Interviewer: A proline stands out in the long loop beside this site's helix. The target is a RimJ/RimL family protein N-acetyltransferase from Hyphomicrobiales, and the binder is a 68-residue minibinder.

Target: MQEIVYENTPGLIAWAEAHILGVHFRPDAKAIGHARDGELTGVVVFDTFTTTDCLLAVASDGGHRFLSRAFIVHVFAYPFLQLGYKRVTSLISADNEPSIRLCSKIGFQREGTMRRASEKGEDLLVFGMLREECRWLRPSRKPARLAL

Starting design: SEAERIEARLQELIREGGENVPSEVLDEARANLRDLKEAAEEGDEEMAEEKVIILHHMLRRIAELAAQ

Folding the sequences together gives this model.
């Protein structure tokens, strides 16, 4: 059975830190997890909150199958709809081709490069998504029906 | 139904402090509620669940704004 996990933030963060090399999240980080049959398969972590943006990082057990449409909606609904943020940012190592491809597929745009910014001295690519670009949350574009 | 519970909660929040909530936020919530009702009528369970997720997050924000 697949579940969306909001509880036990310290456990989710610890799992994410164990699955992303060289990452340490801030004490105020929040997380949303995906579990299958009681075992975590992925965690998305949000940290570095401003009033308009936060950083988003994805940890997985080795694949991206946990990124169902439902899970992706949970991930973006939190910053965009619950926090009312204008954008989200993802920093991805230039050596992490699978994550680069995933980020692009989900709808992030590349915005720049932070040279040697990782703890191992890797370049980090800057990806951003604006609230109005997030296709996962848009209402229907059908003509409005009269509410009679 | 879930749509009825969400609609009731939205109306309660509007009564409690709707004047404190930007109209565009309320309009978006109403649009997603319309989508939820349509998905339920069409039997599109996947879309209905997606809209429930969206609306629960929106209601949390509307509650916070209404209380300001």
């Amino acid at each position: 059975m697949q579940e969306i996990v909001y509880e036990n933030t310290p456990g989710l963060i610890a799992w994410a830190e164990a699955h992303i090399l060289g990452v340490h999240f801030r004490p105020d980080a929040k997380a949303i997890g995906h579990a299958r049959d009681g075992e975590l398969t992925g965690v998305v972590v949000f940290d570095t909150f401003t009033t308009t943006d936060c950083l988003l990082a994805v940890a997985s057990d080795g694949g991206h199958r946990f990124l169902s449409r439902a899970f992706i909606v949970h991930v973006f609904a939190y910053p965009f709809l619950q926090l009312g943020y204008k954008r989200v940012t993802s920093l991805i190592s230039a050596d992490n081709e699978p994550s680069i491809r995933l980020c692009s597929k989900i709808g992030f745009q590349r915005e720049g490069t932070m040279r040697r910014a990782s703890e191992k001295g890797e370049d980090l690519l800057v990806f951003g998504m604006l609230r109005e670009e997030c296709r996962w949350l848009r209402p229907s574009r059908k003509p409005a029906r009269l509410a009679l | 139904s879930e749509a009825e519970r969400i609609e009731a909660r939205l109306q309660e929040l509007i009564r409690e402090g709707g004047e404190n909530v930007p109209s565009e936020v309320l309009d978006e919530a109403r649009a997603n509620l319309r989508d939820l009702k349509e998905a339920a009528e069409e039997g599109d369970e996947e879309m209905a669940e997606e809209k429930v997720i969206i609306l629960h997050h929106m209601l949390r924000r509307i509650a916070e704004l209404a209380a300001q």

How do they meet?

Designer: The binder's helix 2 lies against that proline, target P139, while its helix 3 follows the target helix from R69 to L83. Every structure and binding verdict here comes from computation rather than experiment. Each design is compared with the baseline, the best so far. Swapped residues are always the binder's, and their contacts are the target's.

Interviewer: Take N32D and D35Q in helix 2, with R60S in helix 3. N32 grazes L137 and P139, D35 rests on P139 and hydrogen-bonds to the S140 backbone, and R60 touches Q82. Do you estimate that these swaps strengthen, weaken or preserve binding?

Designer: They weaken it greatly, by this estimate. S60 still meets Q82, but D32 has no stable partner and Q35 only brushes P139. Binder M47 gains P139, while binder H57 stops packing against Y6. Losing the backbone bond may loosen the hold on the loop.

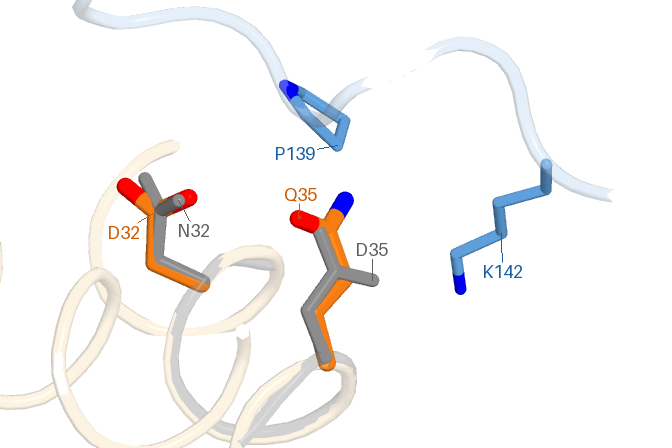
D35Q and N32D near target P139 and K142, with the old binder laid onto the new pose, old side chains gray, new ones orange and target residues blue. The close-ups each come from a single predicted structure, whose polar contacts are dashed; the text follows the consensus of the predictions, so the two can differ.

Interviewer: Is binding enhanced by D35N, E38V and I53K? D35 holds P139 and S140, E38 in helix 2 has no regular contact, and I53 in helix 3 sits against V73 and H74.

Designer: No, it is predicted to be sharply diminished. The binder cannot be placed reliably, so its new contacts are unknown. Putting a charged lysine against a valine is one plausible cost.

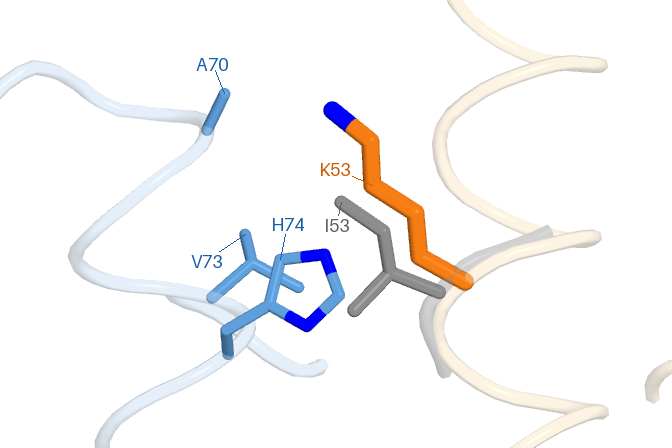
I53K beside target A70, V73 and H74.

Interviewer: In helix 3, K51 hydrogen-bonds to the R138 backbone, and I53 covers V73 and H74. If we introduce K51A and I53V, should we expect improvement?

Designer: No, expect a steep decline. A51 loses the loop, V53 keeps only H74, and binder E50 slips off V73. Both shorter side chains probably lack the reach, though their effects cannot be separated.

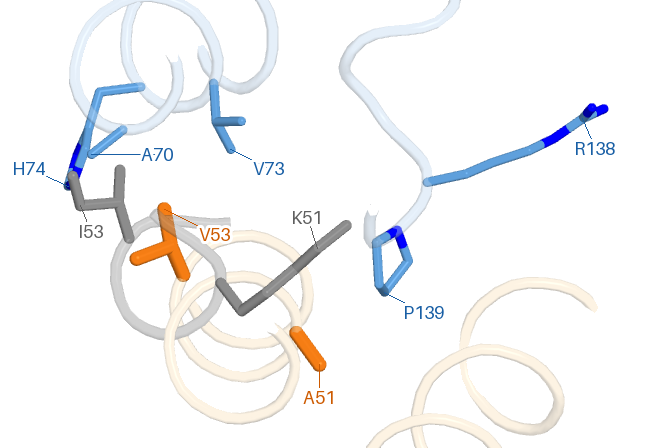
I53V and K51A with target V73, H74, R138 and P139.

Interviewer: Consider N32I, R34E and H57T. N32 skims the loop, and R34 in helix 2 has no settled partner. H57 in helix 3 lies against Y6, A77, Y78 and Q82, hydrogen-bonding to Y6 and Q82. What is your estimate for binding?

Designer: Much weaker, by this estimate. I32 meets P139, and T57 touches A77, L81 and Q82 without histidine's hydrogen bonds. Binder R60 trades packing for a hydrogen bond at Q82, and binder R61 leaves G84. Threonine seems too short to reach the target's tyrosines.

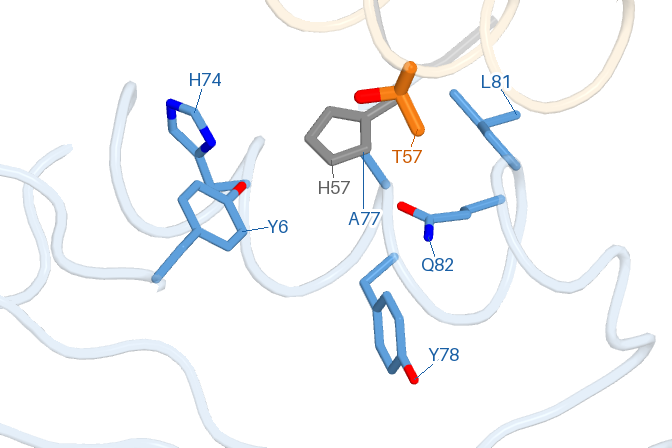
H57T among target Y6, A77, Y78, L81 and Q82.

Interviewer: E50 in helix 3 forms a salt bridge with R69 and touches V73, D35 grips the loop, and I53 contacts V73 and H74. Do D35A, E50Q and I53F enhance binding?

Designer: No, predicted binding is greatly diminished, and no dependable arrangement emerges. The swaps remove a hydrogen-bonding group and a charge while adding bulk, and any of those could matter.

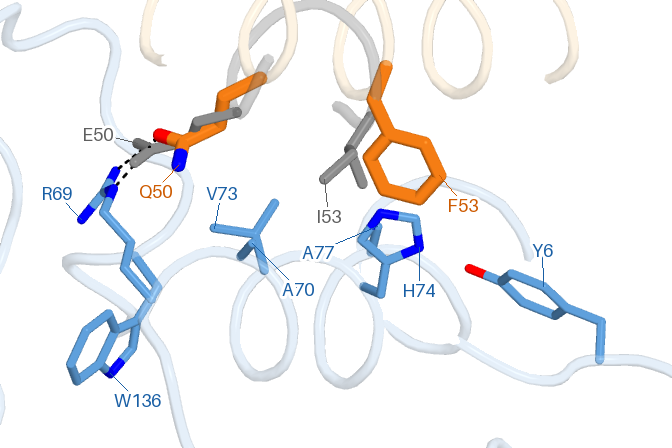
I53F and E50Q near target R69, A70, V73 and H74.

Interviewer: Should we expect improvement from H57W and R60Y? H57 bonds to Y6 and Q82, and R60 leans on Q82.

Designer: No, expect a large decline. The binder's position is uncertain. Big rings a helical turn apart might crowd the surface around target Q82, but there are no contacts to confirm that.

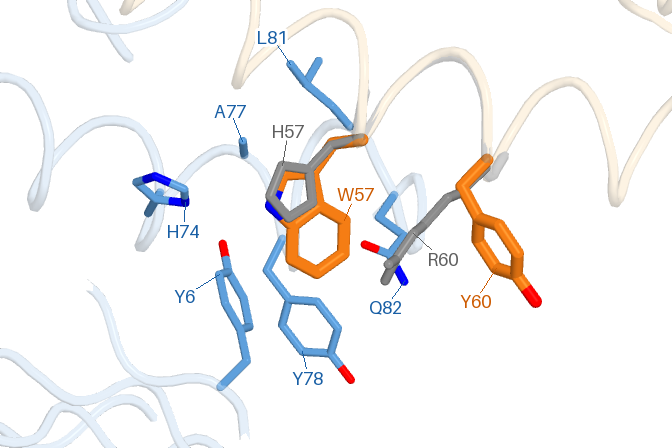
H57W and R60Y laid onto the earlier design's pose, near target Y6, Y78 and Q82.

Interviewer: A31 in helix 2 touches P139, I53 touches V73 and H74, and M58 in helix 3 touches L81. Would A31L, I53R and M58F strengthen, weaken or preserve binding?

Designer: Weaken it severely, by this estimate, with no trustworthy placement. Each swap enlarges a residue already against the target, so crowding is a reasonable guess, as is the charge beside target V73.

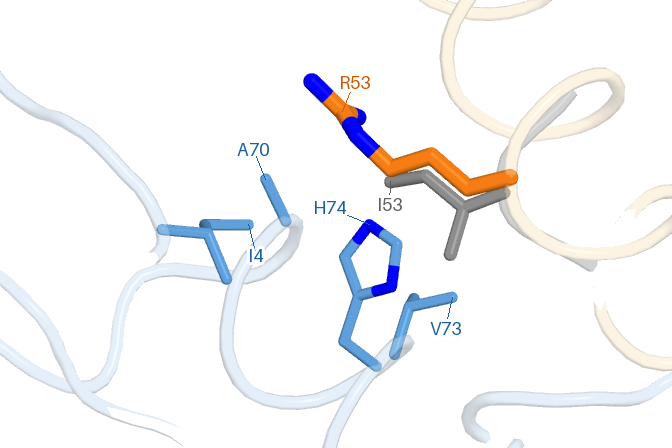
I53R beside target I4, A70, V73 and H74.

Interviewer: Is binding enhanced by E38Y, E42D and R61L? Neither helix 2 glutamate has a lasting contact. R61 in helix 3 lies along L81, Q82 and G84, near the similarly charged R131.

Designer: No, it is heavily diminished in the prediction. Y38 only skims P143, A144 and R145, D42 stays free, and L61 keeps L81 and Q82 but loses G84. Arginine's reach may be worth more than relief from charge repulsion.

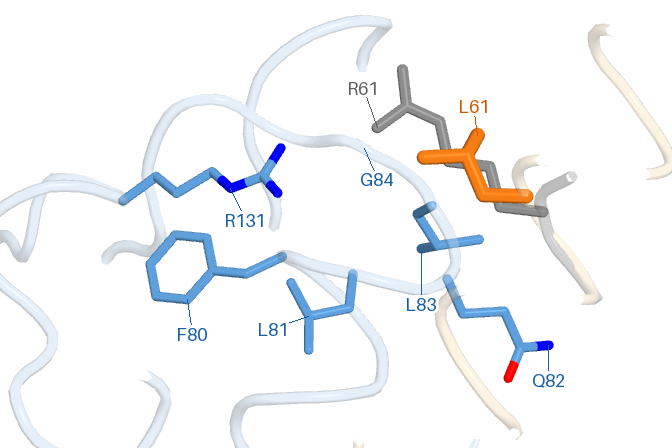
R61L with target L81, Q82, G84 and R131.

Interviewer: In helix 2, E28 makes a salt bridge with R131, and N32 grazes L137 and P139. If we introduce E28T and N32H, should the binder improve?

Designer: Yes, improvement is expected, and both swaps enter the baseline. T28 gives up the salt bridge, but H32 hydrogen-bonds to the L137 backbone and rests against R138 and P139. Histidine offers a flat ring with polar nitrogens, which plausibly suits a proline beside exposed backbone. Neither swap appears alone, however.

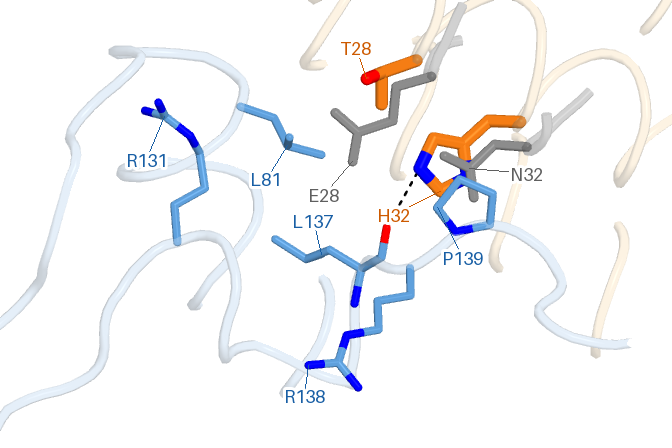
N32H and E28T near target R131, L137, R138 and P139.

Interviewer: In this baseline, D35 touches P139 and S140 and bonds to the latter's backbone, E42 is free, and R61 spans L81 through G84. How do you estimate D35Y, E42Q and R61K affect binding?

Designer: They weaken it, by this estimate. Y35 lies along P139 through R141 without the bond, Q42 stays free, and K61 keeps only Q82. Binder E46 and M47 pick up R69 and K142 respectively, apparently too little to compensate.

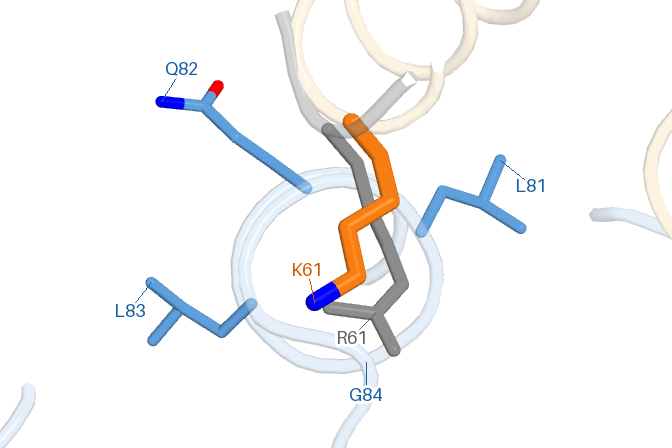
R61K beside target L81, Q82, L83 and G84.

Interviewer: M58 rests on L81, and R61 covers L81 through G84. Do M58F and R61L enhance binding?

Designer: No, modelled binding is far poorer, and the complex has no reliable geometry. A rigid ring and a branched chain may follow this helix end less well than the flexible originals.

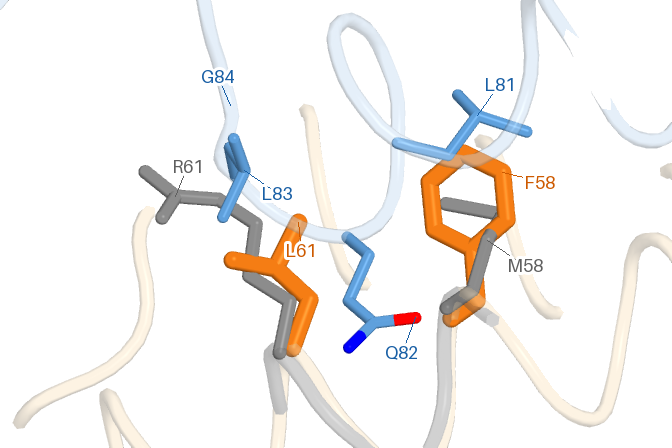
R61L and M58F laid onto the earlier design's pose, beside target L81 through G84.

Interviewer: D35E and R61K both preserve charge. With D35 bonded to S140 and R61 spread over L81 through G84, should we expect improvement?

Designer: No, expect a major decline. E35 bonds to S140 and the R141 backbone, yet K61 retains only Q82, and binder K51 and H57 lose their bonds to R138 and Y6 respectively. Shape appears to matter beyond charge, and a local gain can accompany losses elsewhere.

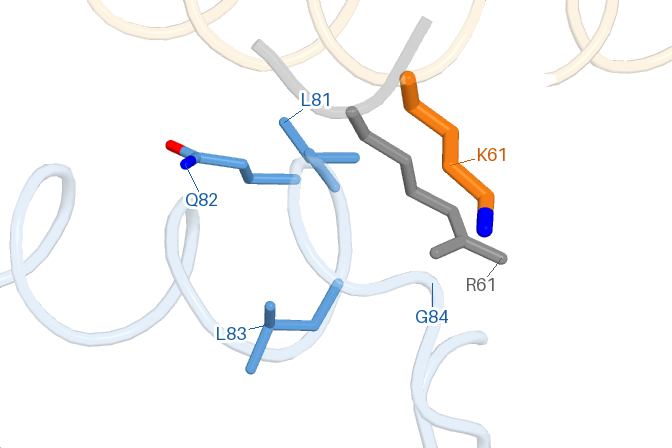
R61K with target L81, Q82, L83 and G84.

Interviewer: What is your estimate for D35Y, I53M and R61Y? The old residues hold P139 and S140, V73 and H74, and L81 through G84, respectively.

Designer: Far weaker binding, by this estimate. Y35 covers P139 through R141 without the backbone bond, M53 keeps isoleucine's partners, and Y61 misses L81. Binder T28 and M47 gain loop contacts, but binder K51 loses its R138 bond, I54 leaves L137, and H57 leaves Y78. The bulkier residues may disturb the wider fit.

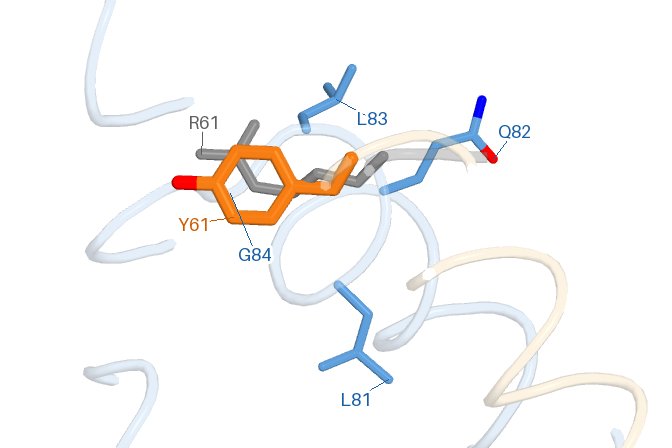
R61Y against target L81, Q82, L83 and G84.

Interviewer: I54 in helix 3 nestles among V73, L81 and L137. H57 bonds to Y6 and Q82 and touches A77 and Y78. Is binding enhanced by I54Y and H57M?

Designer: No, it is predicted to fall sharply. Y54 adds P139 and backbone bonds to W136 and L137, while M57 packs broadly without hydrogen bonds. The binder shifts, its A31 and H32 leave P139, and H32 loses its L137 bond. Tyrosine may be pushing helix 2 off the loop.

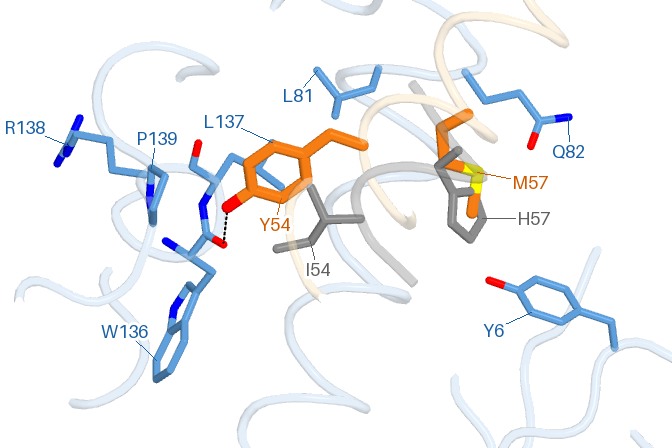
H57M and I54Y with target Y6, Q82, W136, L137 and P139.

Interviewer: Suppose we introduce T28E, E41A and H57Y. T28 and E41 in helix 2 lack stable partners, while H57 has those Y6 and Q82 bonds and rests on A77 and Y78. Should the binder improve?

Designer: Yes, improvement is expected, and this becomes the baseline. E28 regains the R131 salt bridge, and A41 stays free. Y57 hydrogen-bonds to H74 and lies against H74, A77, Y78 and Q82. Binder I53 adds A70, and binder R60 bonds to Q82. Tyrosine's ring and hydroxyl seem to suit this partly polar patch, though the restored bridge may share the credit.

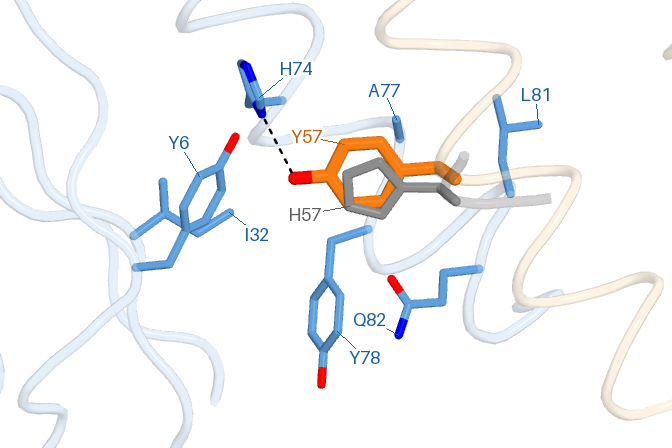
H57Y among target Y6, H74, A77, Y78 and Q82.

Interviewer: V25 in helix 2 and H56 in helix 3 make no persistent contact. Do V25I and H56N strengthen, weaken or preserve binding?

Designer: They preserve it, by this estimate, and the baseline stays. Neither replacement engages the target, which probably explains it.

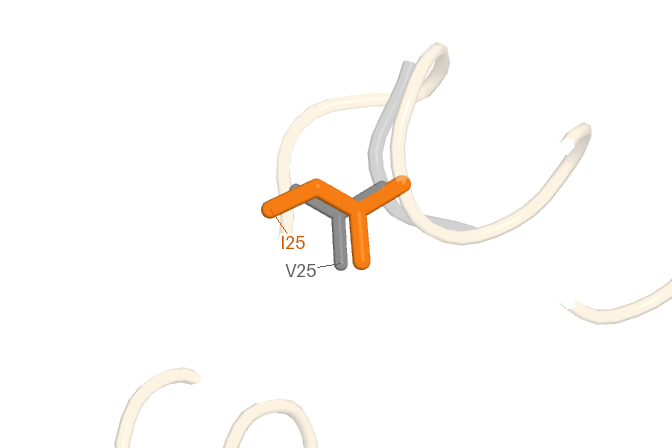
V25I, with no target residue close enough to draw.

Interviewer: Is binding enhanced by pairing H56N with E45A, another helix 3 position without a regular partner?

Designer: No, it is predicted to be essentially unaltered, so neither is kept. A45 and N56 also stay off the target, suggesting that this glutamate's charge contributes little.

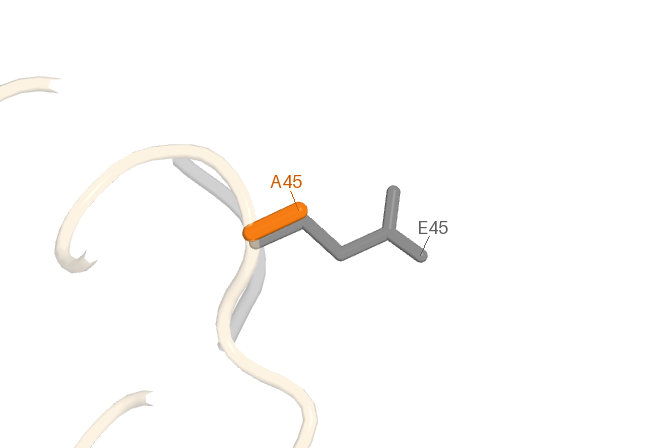
E45A, with no target residue near enough to show.

Interviewer: Should we expect improvement from A40V in helix 2, with V52A and H56N in helix 3? None of the originals holds the target.

Designer: No, expect no meaningful change, and the baseline stands. The new residues find no partners either, so these positions seem to tolerate modest swaps.

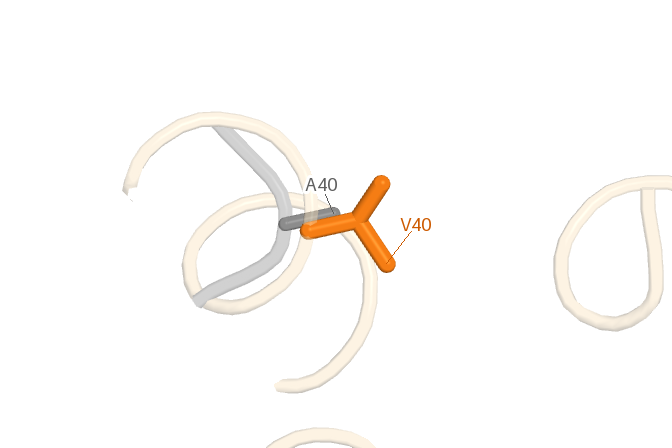
A40V, with no target residue within drawing range.

Interviewer: A31 touches P139, E50 pairs with R69 and touches V73, and Y57 bonds to H74 amid A77, Y78 and Q82. What is your estimate for A31P, E50V and Y57R?

Designer: Weaker binding, by this estimate. P31 keeps P139, and V50 touches R69 and V73 without the salt bridge. R57 bonds to Y6 and Q82 and keeps A77 and Y78, but loses H74. Those losses could be responsible, as could proline straining helix 2.

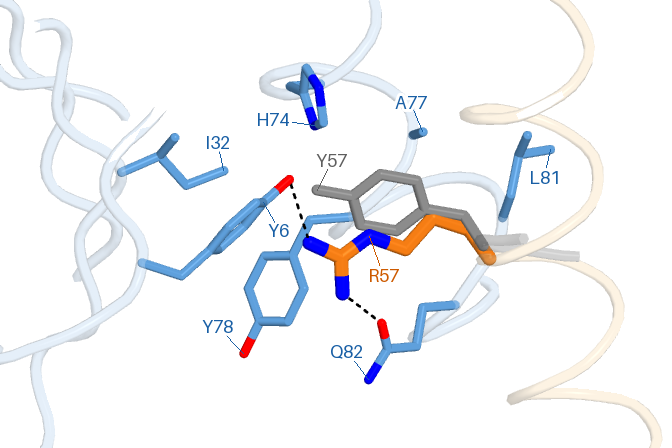
Y57R among target Y6, H74, A77, Y78 and Q82.

Interviewer: Which design comes out best overall?

Designer: The one carrying N32H, E41A and H57Y, with E28 restored. It is predicted to bind far better than the start, and its modelled interface is confident.

Final design: SEAERIEARLQELIREGGENVPSEVLDEARAHLRDLKEAAAEGDEEMAEEKVIILHYMLRRIAELAAQ

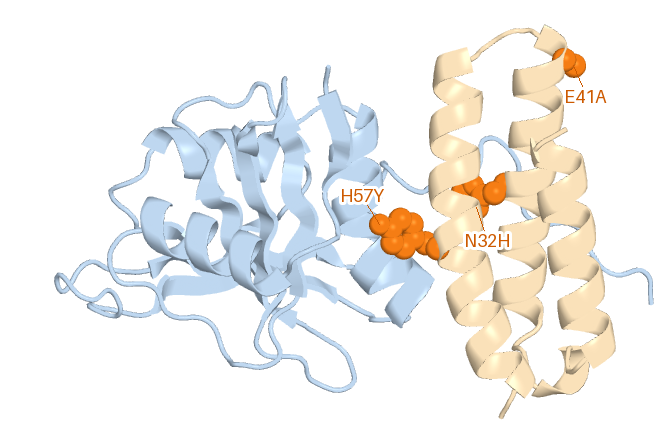
The whole final complex, with the target pale blue, the binder pale orange and the side chains changed by N32H, E41A and H57Y as orange spheres.

Interviewer: So what does this target want from a binder?

Designer: The predictions favor holding its loop and helix together. At the loop, that means binder A31, H32 and D35 gathered around target P139, with binder H32, K51 and D35 hydrogen-bonding to the backbone of target L137, R138 and S140. Around the edges, the binder's acidic E28, E38 and E50 pair with target R131, R141 and R69.

Along the helix, they favor nonpolar, nonaromatic side chains at binder I53, I54 and M58, over target V73 and L81. Binder position 57 does best with a ring that can also hydrogen-bond, tyrosine in the best design, though the design containing tryptophan fares badly. The long arginines at binder 60 and 61 cover the helix end around target Q82.

Interviewer: And what should a binder avoid?

Designer: The predictions disfavor designs that put a positive charge at binder 53, put aromatic bulk at 53, 54 or 58, remove the charges at 50 or 51, or replace D35 or R61, even conservatively. These swaps all come in combinations, so each warning is an inference. Modest changes away from the interface do little, and added contacts are a poor bargain when the existing hold on the loop's backbone is lost.